Q: A glutamate on a target helix, facing two antibody arginines, marks this site on bacterial D-3-phosphoglycerate dehydrogenase.

The target sequence is: MAKVSLEKDKIKFLLVEGVHQKALESLRAAGYTNIEFHKGALDDEQLKESIRDAHFIGLRSRTHLTEDVINAAEKLVAIGCFCIGTNQVDLDAAAKRGIPGI

The starting antibody Fv is: VH: EVQLVESGAEVKKPGSSVKVSCKASGGTFSVYYYSWVRQAPGQGLEWMGRIKPITGEIRYAQKFQGRVTITADESTSTAYMELSSLRSEDTAVYYCARRGLGEMYWILAYWGQGTTVTVSS VL: QSALTQPASVSGSLGQSVTISCTGTSSNIGGDDYVSWYQQHPGKAPNLMIYDDLRAPGVSNRFSGSKSGNTASLTISGLQAEDEADYYCSSYAGGPTQVFGGGTKLTVL

Modelled complex:
């Protein structure tokens, strides 16, 4: 009855360092359309530009959220650290086996 | 579903300016990057710049810095490119293009039909 | 060196394969970013065909993309008459900006 949320096409996900296609597919399946995807890490100037309107960022180890970047991230509400393999295991229930990197 | 419709052909004199419009439909206009790309007769594609309307962030190719102005009007879902101090070598087809869903902003999935601009005396 | 180099023309016979190259530097093609490929028939707007190794929706599986080092490649197998067109590569170029290759005219013999 009471709907207090942004429209899905206005919620921005910034996915860098090749955050896996599975994450992208899941977001699309949930109806999110405002997705900026980069295969690599962004340099500082590009990161500040792209993160300014992002609500969520998915990143891996090469991306550093410095004070300057965080100050530029005016709308950011969540940070997800993802690595192909290890971070997916750490985020999934299967990572509960206690062995990083499987 | 996604459409980019550009304004009609123009004939201009050297030293004047031209402003091309690109009306977008399909999706929420303001959240996408819109690029401008031109093509002189018999030549290749040249990226001119882009805008993201919701943030107002703009980037220009160095070649066009100082002569090109890219703007957007959210109320009409229209992006604009204005090129000033026209020369004969600015004779070209001018395209607007938009990124696709979930793609990097330099991947141009949707294209307007092109606007022919002829600069002659 | 920020420019992407493509051959001016390539040709192939019906039913054969052709490969179009796009050479840049470690800061564009050689980096982590996607390379995209566009097909343009005379009098028409460009059409996105490939980004990295993925096909745009509706693009035939006869088209494939790859890259190695500073060179990206578009391969077209089973050449058909309608494949005769101009082909452009494009990449991130810093700044953040974008660049196109000079284009390759494909002639189907």
């Amino acid at each position: 009855m009471a709907k207090v949320s942004l429209e899905k096409d206005k919620i921005k996900f910034l996915l860098v360092e090749g955050v896996h296609q599975k994450a992208l597919e899941s977001l699309r399946a949930a109806g999110y359309t405002n997705i900026e995807f980069h295969k690599g890490a962004l340099d500082d100037e590009q990161l500040k530009e792209s993160i300014r309107d992002a609500h969520f960022i998915g990143l891996r180890s090469r991306t550093h959220l410095t004070e300057d970047v965080i100050n530029a991230a005016e709308k950011l509400v969540a940070i997800g650290c993802f690595c192909i393999g290890t971070n997916q295991v750490d985020l999934d229930a299967a990572a509960k086996r206690g062995i990083p990197g499987i | 579903e996604v459409q980019l419709v550009e304004s009609g052909a123009e004939v201009k004199k050297p030293g004047s300016s031209v402003k091309v419009s690109c009306k977008a439909s399909g999706g929420t206009f303001s959240v996408y990057y819109y690029s401008w790309v031109r093509q002189a007769p018999g030549q290749g594609l040249e990226w001119m710049g882009r805008i993201k309307p919701i943030t107002g962030e703009i980037r220009y190719a160095q070649k066009f810095q100082g002569r090109v102005t890219i703007t957007a009007d959210e109320s009409t879902s229209t992006a604009y490119m204005e090129l000033s101090s026209l020369r004969s070598e600015d004779t070209a087809v001018y395209y607007c293009a938009r990124r696709g869903l979930g793609e990097m902003y330099w991947i141009l999935a949707y294209w307007g039909q092109g606007t022919t601009v002829t600069v002659s005396s | 060196q920020s420019a992407l180099t493509q051959p001016a023309s390539v040709s192939g016979s019906l039913g054969q394969s052709v490969t179009i190259s796009c050479t840049g530097t470690s800061s564009n093609i050689g980096g982590d970013d996607y390379v995209s490929w566009y097909q343009q028939h005379p009098g028409k707007a460009p059409n996105l065909m490939i980004y990295d190794d993925l096909r745009a929706p509706g693009v035939s599986n006869r088209f494939s993309g790859s890259k190695s080092g500073n060179t990206a490649s578009l391969t077209i197998s089973g050449l058909q008459a309608e494949d005769e067109a101009d082909y452009y590569c494009s990449s991130y170029a810093g700044g953040p900006t974008q660049v196109f290759g000079g284009g390759t005219k494909l002639t189907v013999l």

How should I read the comparisons?

A: All structures and outcomes are computed, and none has been checked by experiment. Numbering is sequential along each chain. Binder residues carry VH or VL; all others belong to the target. Each round is compared with the best design so far, the reference.

Q: What happens with VH M104S and VL P96L?

A: The methionine lies against H38 and K39, the proline against Q46. The pair ranks far better and becomes the reference. VH S104 hydrogen-bonds to H38 and the F37 backbone, while VL L96 covers helix residues E45, Q46 and E49. A closer approach to the strand, broader helix packing, or both could be responsible.

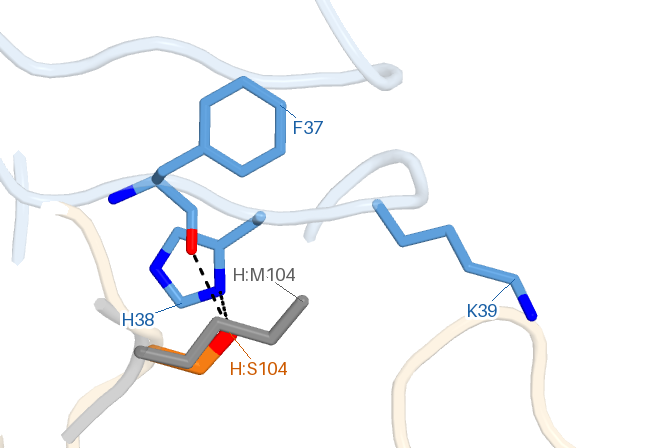
VH M104S beside F37, H38 and K39, with the old side chain gray, the new orange and target residues blue. Dashes in these pictures mark polar contacts in a single prediction; the description keeps to bonds found in a majority of the models.

Q: And VH Y105S?

A: The tyrosine touches H38 and hydrogen-bonds to Q46. The calculation favors serine, which is kept. It only grazes E36 and H38, but VH W106 now bonds to Q46 and VH Y33 to E49, although VH S104 loses bonds. Removing bulk may let the neighbors settle differently.

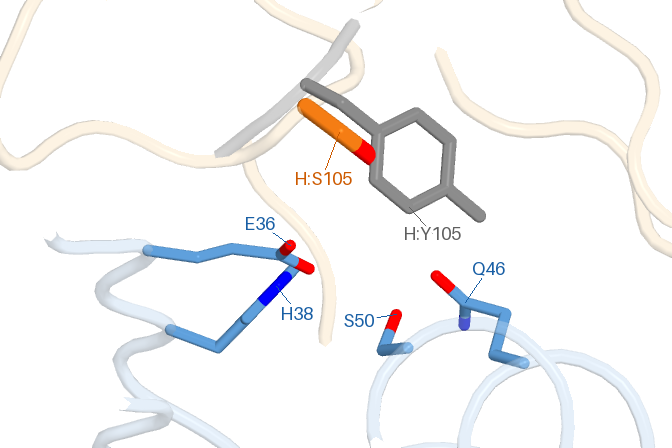
VH Y105S near E36, H38, Q46 and S50.

Q: What about VH R50F?

A: The arginine forms a salt bridge with E49. This substitution ranks far worse and is dropped. Phenylalanine finds no lasting contact, and VH Y33 also loses E49, suggesting that this carboxylate needs a positive partner here.

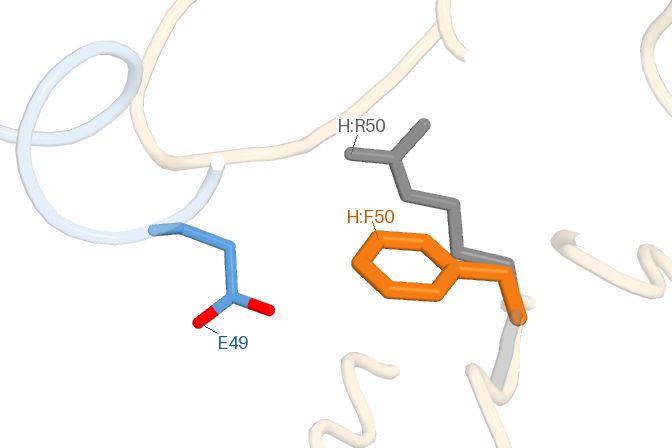
VH R50F opposite E49.

Q: How do VH S104N and VL D33L fare?

A: The serine pairs backbone to backbone with F37; the aspartate skims H38, K39, L42 and Q46. Together they rank worse, so neither stays. Asparagine rests on H38, leucine brushes K39, and backbone bonds to F37 disappear. The larger residue at VH 104 may disturb that pairing, though either edit could contribute.

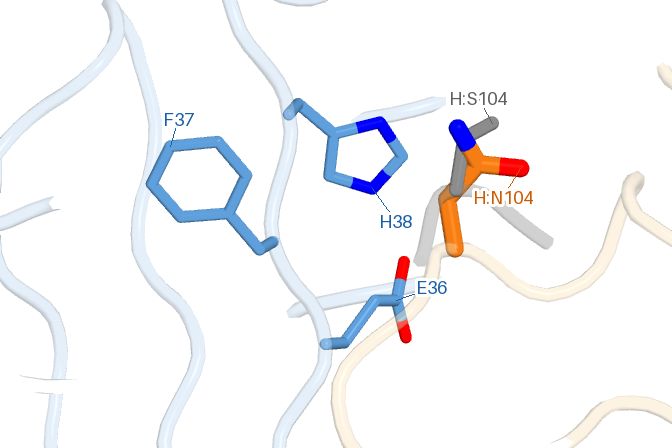
VH S104N with E36, F37 and H38.

Q: What of VH L101E with VH S104L?

A: VH L101 contacts T33 and bonds through its backbone to R28, while VH S104 pairs with F37. The combination is disfavored and set aside. Glutamate hardly reaches R28 or T33, the new leucine has no stable partner, and VH G102 loses its backbone bond to I35. The loop probably fits the strand less well.

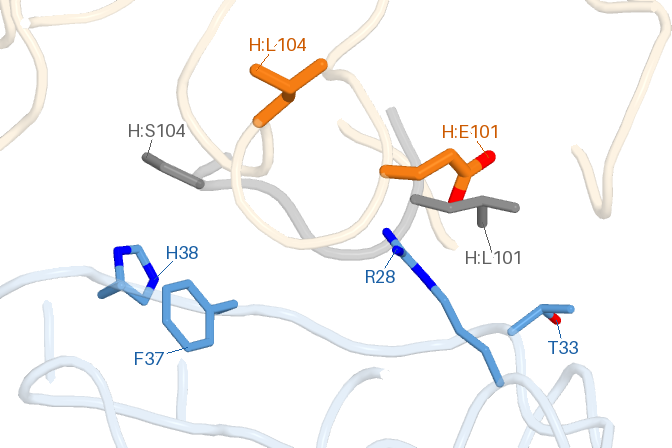
VH L101E and VH S104L near R28, T33, F37 and H38.

Q: And VH W106T?

A: Tryptophan hydrogen-bonds to Q46. Threonine ranks worse, leaving the reference in place. It holds no steady contact, and VH E103 loses its backbone bond to F37. VL D33 picks up Q46, so the large ring may matter more for supporting the loop.

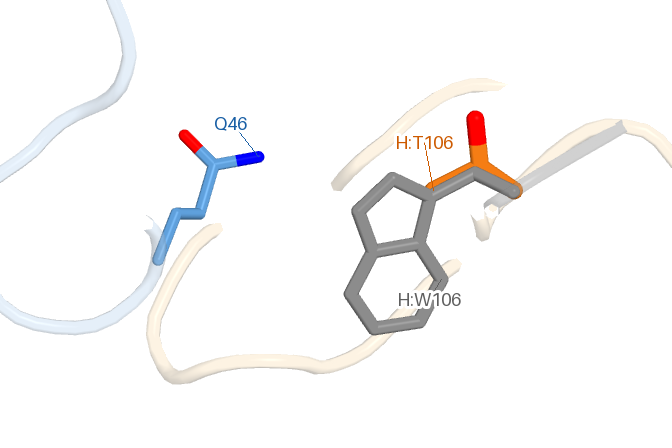
VH W106T beside Q46.

Q: What comes of VH V31A, VH R99D and VL Y34H together?

A: Valine touches K10 and N34, arginine bonds to the I35 backbone, and tyrosine leans on K39. The calculation strongly disfavors the trio, which is discarded. No reliable binding geometry emerges, so contacts cannot explain it. The charge reversal is one suspect, but is not isolated.

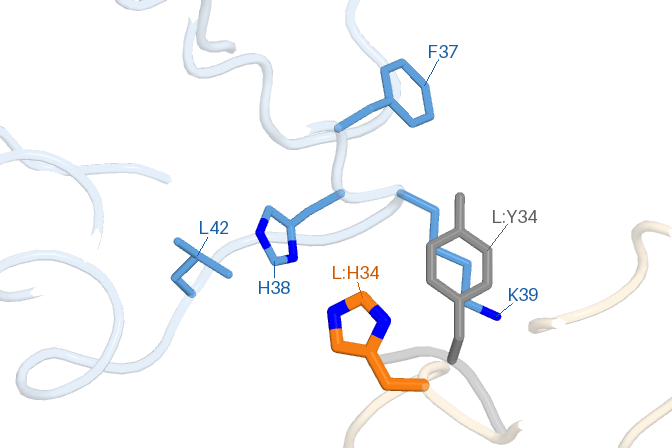
VL Y34H, overlaid on the reference pose, near F37, H38, K39 and L42.

Q: What does VH L101N do?

A: Leucine has its T33 contact and backbone bond to R28. Asparagine ranks about the same and is not adopted. It preserves both and adds hydrogen bonds to the target backbone at Y32 and I35. Those may merely repay the cost of stripping water from an amide.

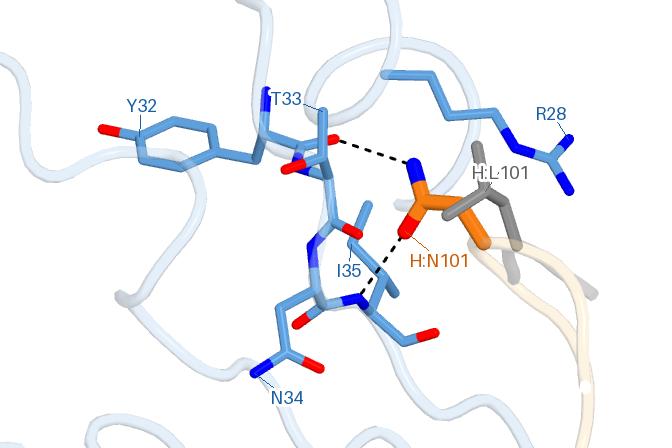
VH L101N among target R28, Y32, T33, N34 and I35.

Q: And VH I54L?

A: Isoleucine just brushes D53. The ranking is essentially unchanged, so isoleucine stays. Leucine only skims D53 and K75, probably too lightly for the different branching to matter.

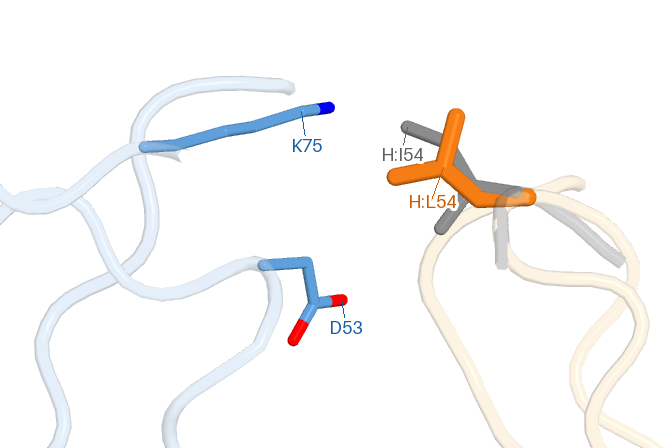
VH I54L near D53 and K75.

Q: How about VH Y33D with VL G95E?

A: The tyrosine lies against E49 and hydrogen-bonds to it; the glycine scarcely meets E45. This pair ranks worse and is left behind. Neither new carboxylate engages firmly, and the salt bridges from VH R50 to E49 and VH E57 to R52 vanish. Repulsion from the acidic helix is a plausible cause.

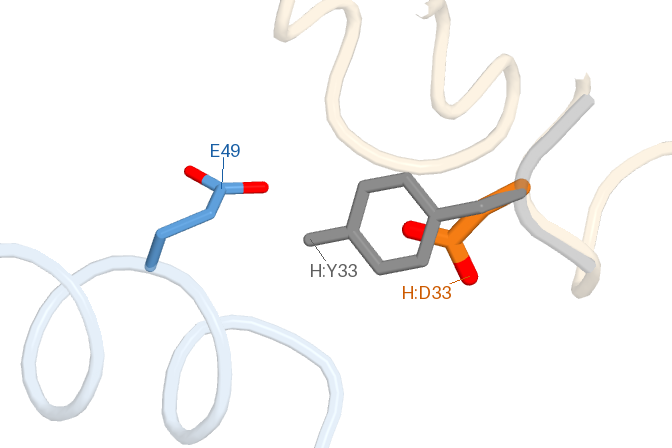
VH Y33D facing E49.

Q: What about the round combining VH Y33V, VH L101F and VH G102F?

A: Beforehand, tyrosine engages E49, leucine meets R28 and T33, and glycine pairs with the I35 backbone. The set is favored by the calculation and becomes the reference. Valine makes no stable contact, but VH K52 gains a salt bridge to E49. VH F101 touches T33 and pairs with the I35 backbone, while VH F102 covers R28, T33 and I35. Added packing may help, though no single substitution can be credited.

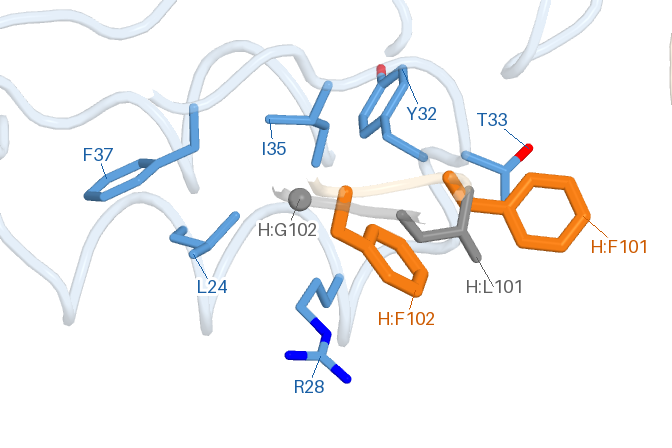
VH G102F and VH L101F with target L24, R28, Y32, T33, I35 and F37.

Q: And VH F101N with VH F102G?

A: The two phenylalanines span R28, T33 and I35. Their replacement ranks about level, and the reference stands. Asparagine bonds to R28 and the target backbone at Y32, N34 and I35, and glycine pairs with I35 again. Hydrogen bonding apparently can stand in for aromatic packing here.

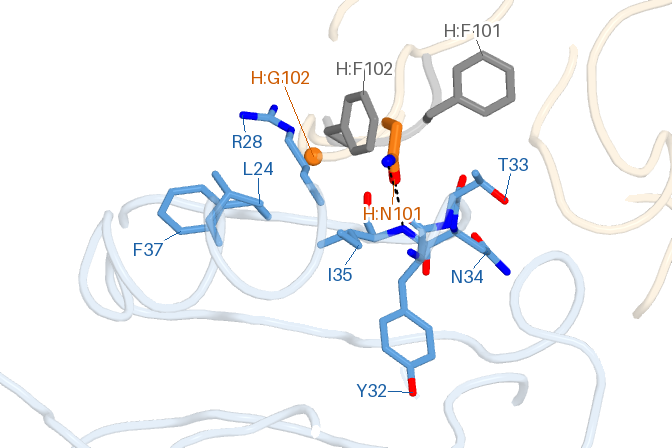
VH F101N and VH F102G near target R28, Y32, T33, N34 and I35.

Q: What follows from VL D52Y and VL L96K?

A: The aspartate forms a salt bridge with K39, and the leucine lies across E45, Q46 and E49. The variant ranks far worse and is not kept. Its placement is too uncertain to read contacts from; losing the charge pair, the nonpolar packing or both might explain the drop.

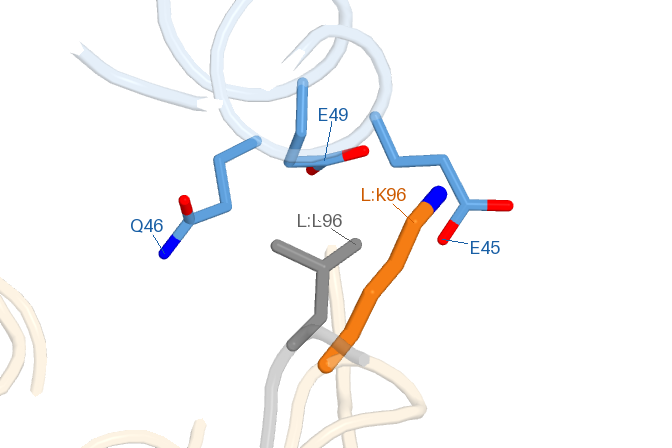
VL L96K with E45, Q46 and E49.

Q: How does VL D33Y compare?

A: In this reference, the aspartate hydrogen-bonds to H38 and Q46. The calculation has no clear preference, so it remains. Tyrosine instead bonds through its backbone to K39, suggesting that the original bonds are replaceable.

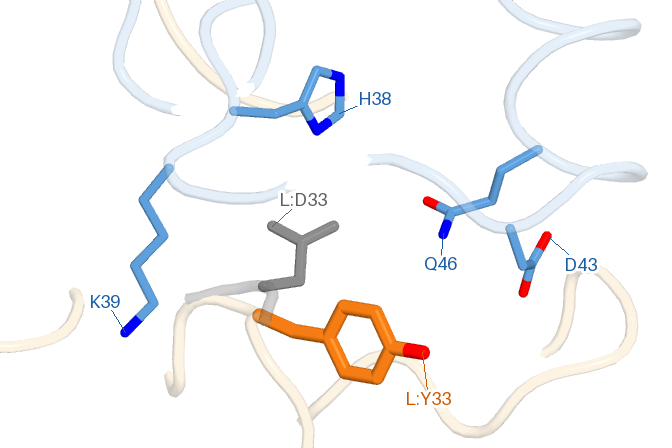
VL D33Y beside H38, K39, D43 and Q46.

Q: And VH V31T, VH F102G and VL Y92L?

A: Valine touches N34, phenylalanine covers R28, T33 and I35, and tyrosine bonds to D43 while resting against it and Q46. These substitutions are strongly disfavored and dropped. No dependable pose is available to show why. Glycine at VH 102 is tolerated in other variants, which casts some suspicion on the other two changes.

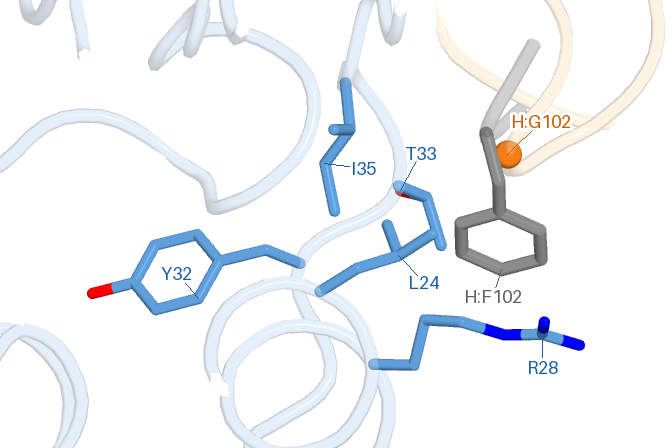
VH F102G, overlaid on the reference pose, near target L24, R28, Y32, T33 and I35.

Q: Which design leads overall?

A: The one carrying VH Y33V, VH L101F, VH G102F, VH M104S, VH Y105S and VL P96L. It ranks far better than the start, with a confidently predicted interface.

Its sequence is: VH: EVQLVESGAEVKKPGSSVKVSCKASGGTFSVYVYSWVRQAPGQGLEWMGRIKPITGEIRYAQKFQGRVTITADESTSTAYMELSSLRSEDTAVYYCARRGFFESSWILAYWGQGTTVTVSS VL: QSALTQPASVSGSLGQSVTISCTGTSSNIGGDDYVSWYQQHPGKAPNLMIYDDLRAPGVSNRFSGSKSGNTASLTISGLQAEDEADYYCSSYAGGLTQVFGGGTKLTVL

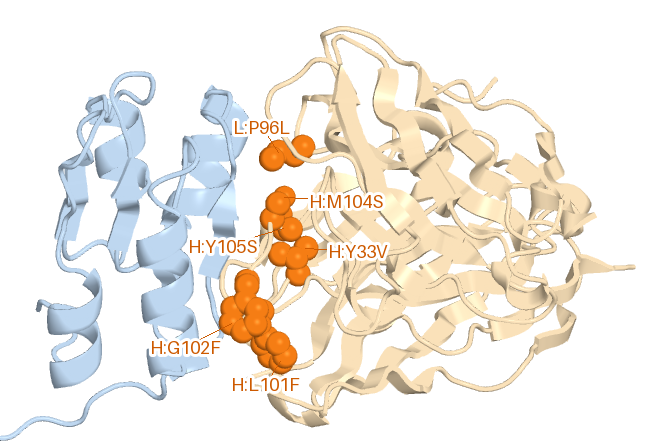
The final complex, with the target pale blue, the binder pale orange and side chains that differ from the start as orange spheres.

Q: So what does this target want from a binder?

A: The predictions favor positive charge facing E49, most clearly arginine at VH 50, and a VH loop whose backbone pairs with the strand around I35 and F37. That loop does best with small serine at VH 105, probably also at VH 104, and tryptophan at VH 106. VH 101 and 102 accept either two phenylalanines or asparagine followed by glycine.

On evidence from combined substitutions only, they also favor VL L96 against the helix, VL D52 and VL Y34 at K39, VL Y92 at D43, and VH R99 beside the strand. They argue against added negative charge near the acidic helix, bulk at VH 104, and swapping the salt bridges at VH 50 or VL 52 for aromatic rings.